# Substitutions at a nanobody interface

The target was an RNA polymerase sigma factor 70 region 4 type 2 domain-containing protein from Thermococcus.

Target sequence: MLRLPEGMERVWLMKARGMREVEIADALGISRQAVNKALKDARVKLFEAFFGLAEVFSWEVVRVNAEKGFMVARGKCLDRNVRIYAFYFPGKGIKAFFGGEFPGYVLEHAVEMGITRKPDSDELIKALES

Starting nanobody sequence: QVQLQESGGGLEQPGGSLRLSCATSGVIYGVPPMGWYRQAPGKQRELVATFTLGGSEKYADFVEGRFTISRDNAKNTVYLQMNGLRPEDTAVYYCHAILSEGDDFDAYSYWGQGTQVTVSS

All structures, and all gains, losses and ties in binding, were computed rather than measured.

## The CDR3 strand and its neighbors

The starting nanobody, numbered sequentially like the target, served as the first reference. Design 1 changed its aspartate 106 to serine and tyrosine 108 to leucine. Asp106 had formed a salt bridge with target Arg63 and a hydrogen bond with Asn65, while Tyr108 had hydrogen-bonded to target Arg63 and Ser130. The pair appeared to impair predicted binding severely. No reliable pose emerged, perhaps because this polar network was lost.

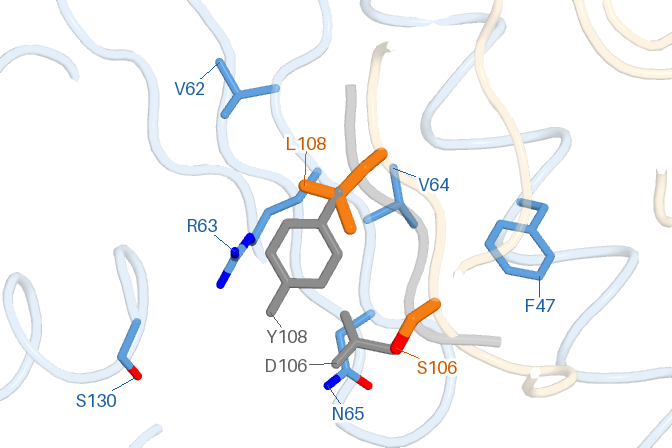
Aspartate 106 to serine and tyrosine 108 to leucine, with old side chains gray, new ones orange, and target residues including Arg63, Asn65 and Ser130 blue. In every panel, a dashed line is a polar contact in that particular model; a bond that most other predictions lack is treated as absent in the text.

Design 2 changed isoleucine 98 to valine and phenylalanine 105 to tyrosine. Ile98 had touched target Phe51 and Val61, and Phe105 target Arg43, Val44, Phe47 and Ala66. Here predicted binding roughly held, and the reference stayed. Val98 kept both partners and Tyr105 traded packing on target Val44 and Ala66 for Glu67, suggesting tolerance of similar side chains.

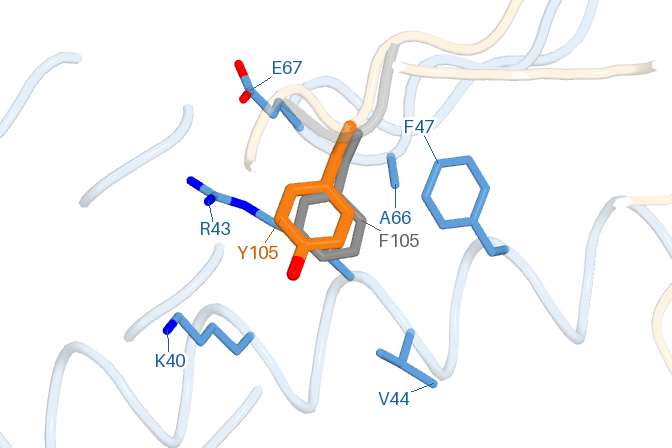
Phenylalanine 105 to tyrosine beside target Arg43, Phe47 and Glu67.

Design 3 changed alanine 107 to proline and tyrosine 108 to arginine. Ala107 had touched target Phe47 and shared a backbone hydrogen bond with Val64; Tyr108 had rested on target Arg63 and Ser130. Computed against the reference, the outcome was strongly negative. The binder could not be placed reliably, plausibly because proline lacks the amide hydrogen used in strand pairing.

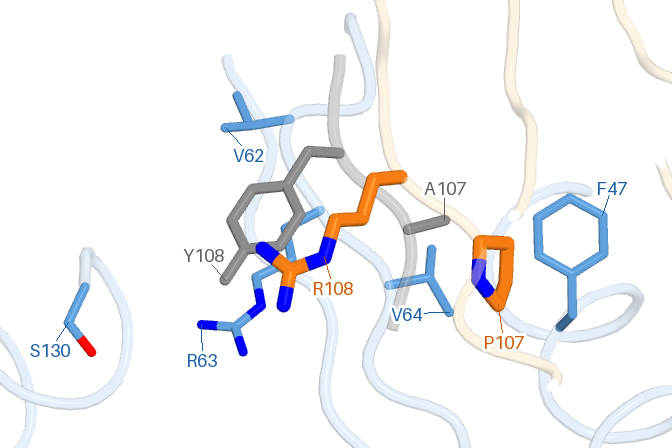
Alanine 107 to proline and tyrosine 108 to arginine near target Arg63 and Val64.

Design 4 changed aspartate 104 to histidine and aspartate 106 to glutamine. Asp104 had only grazed target Glu67, whereas Asp106 had engaged target Arg63 and Asn65. With this pair, predicted binding suffered greatly. No dependable pose was found, and loss of the salt bridge was a likely cause.

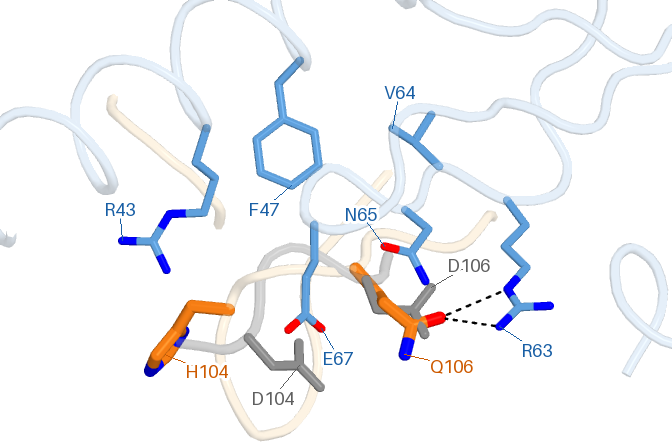
Aspartate 104 to histidine and aspartate 106 to glutamine near target Arg63, Asn65 and Glu67.

Design 5 changed alanine 107 to leucine and serine 109 to leucine, where the binder backbone had paired with target Val64 and Val62. The substitutions appeared to weaken modelled binding. Both backbone bonds survived, and the leucines reached target Phe51 and Glu60, respectively, but binder Arg45 lost its salt bridge to target Glu60. The added bulk may have shifted the framework.

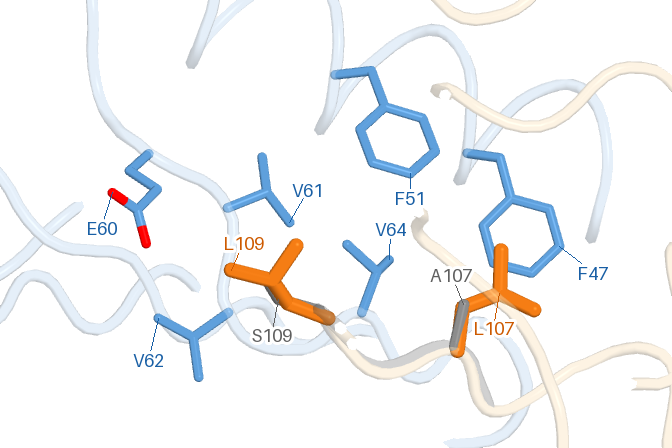
Alanine 107 to leucine and serine 109 to leucine beside target Phe47, Phe51 and Val62.

Design 6 changed isoleucine 98 to tryptophan and alanine 107 to tyrosine. Ile98 had lain against target Phe51 and Val61, and Ala107 against target Phe47. The predicted consequence was weaker binding. Trp98 added target Val62, but binder Gln44 and Arg45 lost their links to target Lys76 and Glu60, again suggesting displacement by bulky side chains.

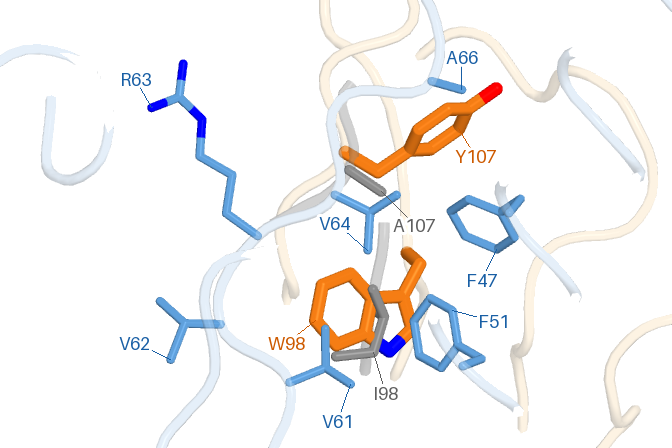
Isoleucine 98 to tryptophan and alanine 107 to tyrosine near target Phe47, Phe51 and Val61.

## The target helix and the adjoining strand

Design 7 changed leucine 53 to arginine and aspartate 106 to proline. Leu53 had covered target Glu48 and Phe51, and Asp106 had paired with target Arg63. Computed binding fell far below the reference. Without a trustworthy pose, either a charge beside the aromatic surface or the missing carboxylate could have been responsible.

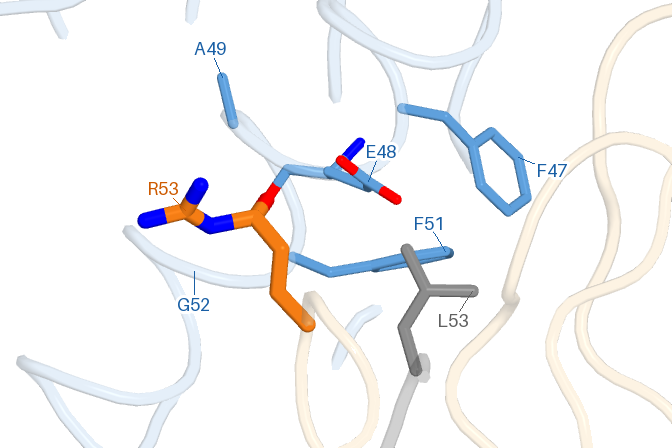
Leucine 53 to arginine beside target Phe47, Glu48 and Phe51.

Design 8 changed proline 32 to tyrosine and serine 109 to alanine. Pro32 had made no steady contact, while Ser109 had paired with target Val62. For these substitutions, predicted binding improved, and this design replaced the starting sequence as the reference. Tyr32 met target Phe47 and Phe51, Ala109 preserved the pairing, and binder Tyr29 left target Val44. The new aromatic packing was a plausible reason, although neither substitution was tested alone.

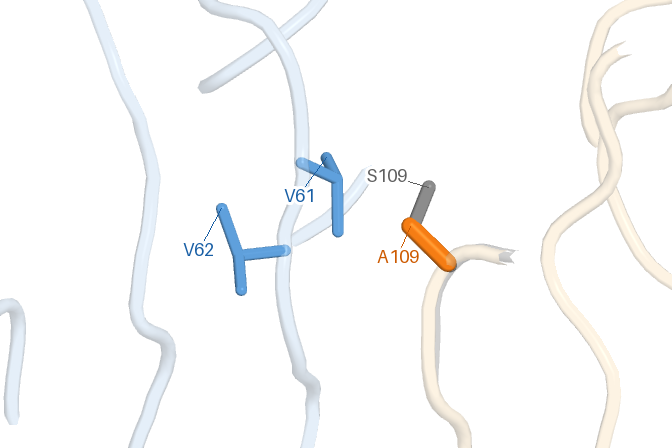
Serine 109 to alanine beside target Val61 and Val62.

Design 9 changed leucine 53 to isoleucine and alanine 107 to valine. Both old residues had touched target Phe47, with Leu53 also reaching target Glu48 and Phe51. The pair appeared to impair predicted binding. Those contacts persisted and Val107 added packing on target Val64, so the contacts did not explain the decline.

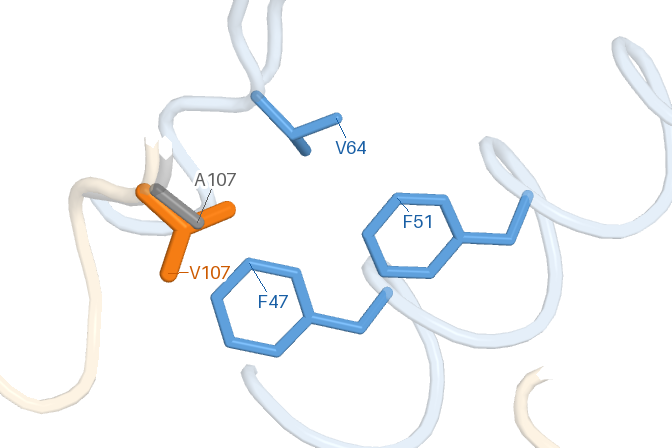
Alanine 107 to valine near target Phe47, Phe51 and Val64.

Design 10 changed proline 33 to isoleucine and leucine 53 to tyrosine. Pro33 had touched target Phe51, and Leu53 target Phe47, Glu48 and Phe51. Here the consequence was better predicted binding, and both substitutions entered the reference. The new residues kept the same partners, perhaps covering them more fully, while binder Asp104 gained a salt bridge to target Lys40.

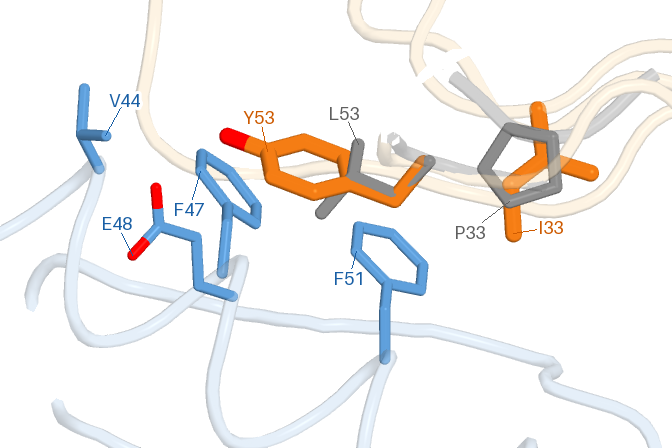
Proline 33 to isoleucine and leucine 53 to tyrosine beside target Phe47, Glu48 and Phe51.

## Around target Arg43 and Arg63

Design 11 changed aspartate 104 to serine and tyrosine 108 to arginine. Asp104 had bridged to target Lys40 and Arg43, and Tyr108 had bonded to target Arg63 and Ser130. Computed against the reference, binding was about level, and neither substitution was kept. The salt bridges vanished, suggesting that they contributed little. Arg108 still bonded to the target's Ser130 backbone and lay against Arg63 despite their like charges.

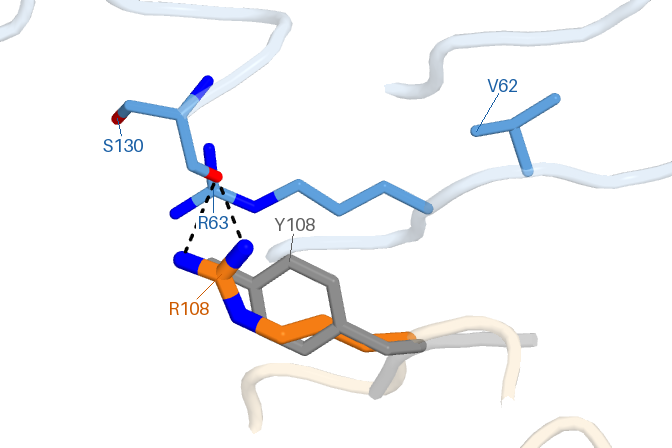
Tyrosine 108 to arginine beside target Val62, Arg63 and Ser130.

Design 12 changed phenylalanine 105 to proline and alanine 107 to aspartate. The old residues had made backbone hydrogen bonds with target Ala66 and Val64. In this case predicted binding suffered badly, and no credible pose emerged. Proline probably disrupted the pairing, and aspartate may have placed a charge against target Phe47.

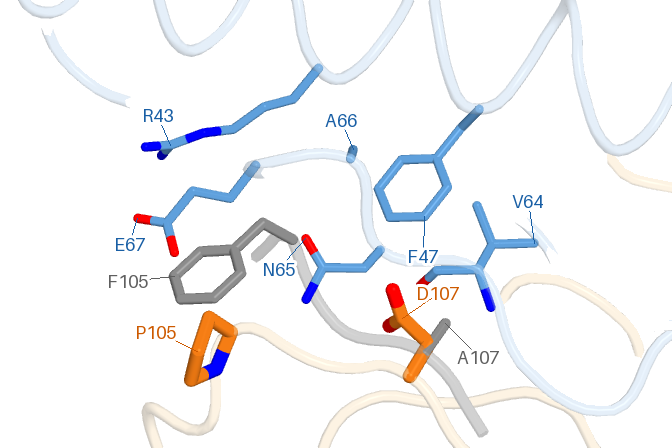
Phenylalanine 105 to proline and alanine 107 to aspartate, laid onto the reference pose near target Phe47, Val64 and Ala66.

Design 13 changed aspartate 106 to tyrosine and alanine 109 to isoleucine. Asp106 had engaged target Arg63 and Asn65, and Ala109 target Val62. The pair appeared to weaken modelled binding sharply. Ile109 kept its partner and Tyr106 hydrogen-bonded to target Glu67, which apparently could not make up for the lost bonds to target Arg63.

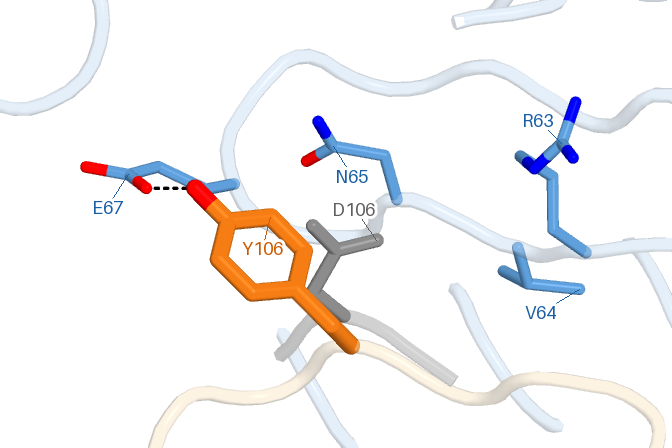
Aspartate 106 to tyrosine near target Arg63, Asn65 and Glu67.

Design 14 changed isoleucine 98 to leucine and aspartate 104 to asparagine. Ile98 had touched target Phe51 and Val61, and Asp104 target Lys40 and Arg43. Predicted binding essentially held, leaving the reference unchanged. Leu98 kept the same partners while Asn104 gave up the salt bridges, which again seemed dispensable.

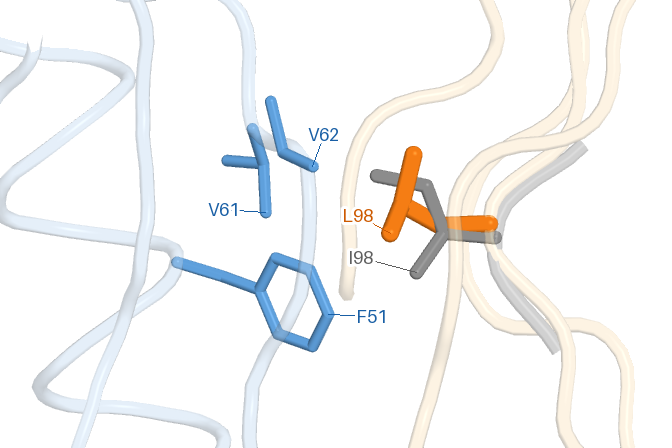
Isoleucine 98 to leucine beside target Phe51, Val61 and Val62.

Design 15 changed phenylalanine 105 to alanine and aspartate 106 to serine. Phe105 had rested on target Arg43, Ala66 and Glu67, and Asp106 had bonded to target Arg63 and Asn65. The computed outcome was far worse than the reference. Ala105 retained only its backbone bond and Ser106 scarcely reached the target, suggesting that backbone pairing needed support from side chains.

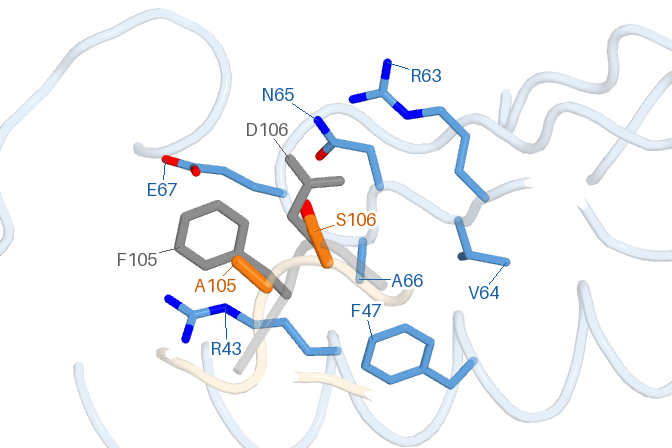
Phenylalanine 105 to alanine and aspartate 106 to serine near target Arg43, Arg63 and Asn65.

Design 16 changed tyrosine 53 to leucine and aspartate 106 to glutamate. Tyr53 had covered target Phe47, Glu48 and Phe51, while Asp106 had held target Arg63 and Asn65. With these substitutions, predicted binding suffered heavily. Leu53 kept the same partners. Glu106 kept the salt bridge but lost target Asn65, and binder Tyr108 left target Ser130. Side-chain length therefore seemed to matter at 106, although the reversion at 53 may have contributed.

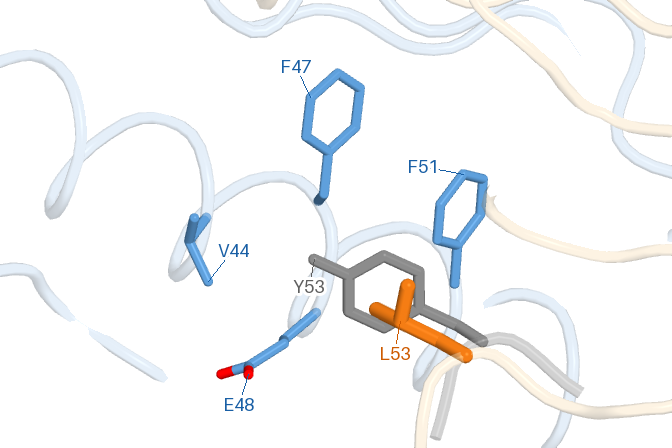
Tyrosine 53 to leucine beside target Phe47, Glu48 and Phe51.

Design 17 changed isoleucine 98 to valine and tyrosine 108 to arginine. Ile98 had touched target Phe51 and Val61, and Tyr108 target Arg63 and Ser130. The pair appeared to improve predicted binding and entered the reference. Both positions kept those neighbors. Binder Ile33, Lys58 and Phe105 gained contacts with target Val61, Ser58 and Val44, respectively, while binder Asp104 lost its salt bridges. Each substitution had earlier appeared in a neutral design, so the gain may have reflected a subtle resettling specific to this combination.

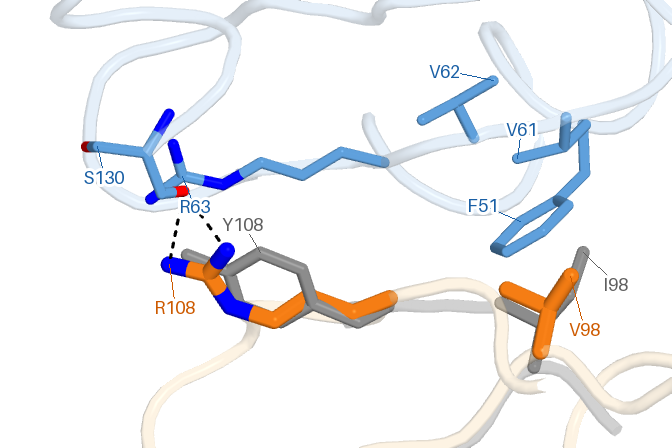
Isoleucine 98 to valine and tyrosine 108 to arginine near target Phe51, Val61, Arg63 and Ser130.

## The whole interface

Design 17 was the best overall, with a confidently modelled interface and far better predicted binding than the start. It carried Tyr32, Ile33, Tyr53, Val98, Arg108 and Ala109.

Final sequence: QVQLQESGGGLEQPGGSLRLSCATSGVIYGVYIMGWYRQAPGKQRELVATFTYGGSEKYADFVEGRFTISRDNAKNTVYLQMNGLRPEDTAVYYCHAVLSEGDDFDARAYWGQGTQVTVSS

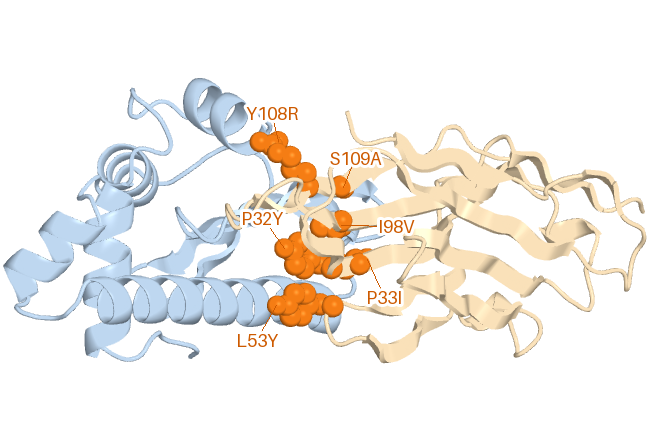
The final complex, with the target pale blue, the binder pale orange and side chains that differ from the start as orange spheres.

The predictions favored a binder that covered target Phe47 and Phe51 with aromatic residues at positions 32 and 53 and aliphatic ones at 33 and 98. They also favored backbone pairing from binder positions 105, 107 and 109 to target Ala66, Val64 and Val62, with an aromatic ring at 105, alanine at 107 and a small residue at 109. The clearest preference was for binder Asp106, facing target Arg63 and Asn65: every design that replaced it fared far worse, although each carried a second substitution.

Binder position 104 tolerated serine or asparagine, and 108 accepted tyrosine or arginine. The predictions argued against proline at 105 through 107, extra bulk at 107 or 109, and added packing that cost the framework its salt bridge to target Glu60.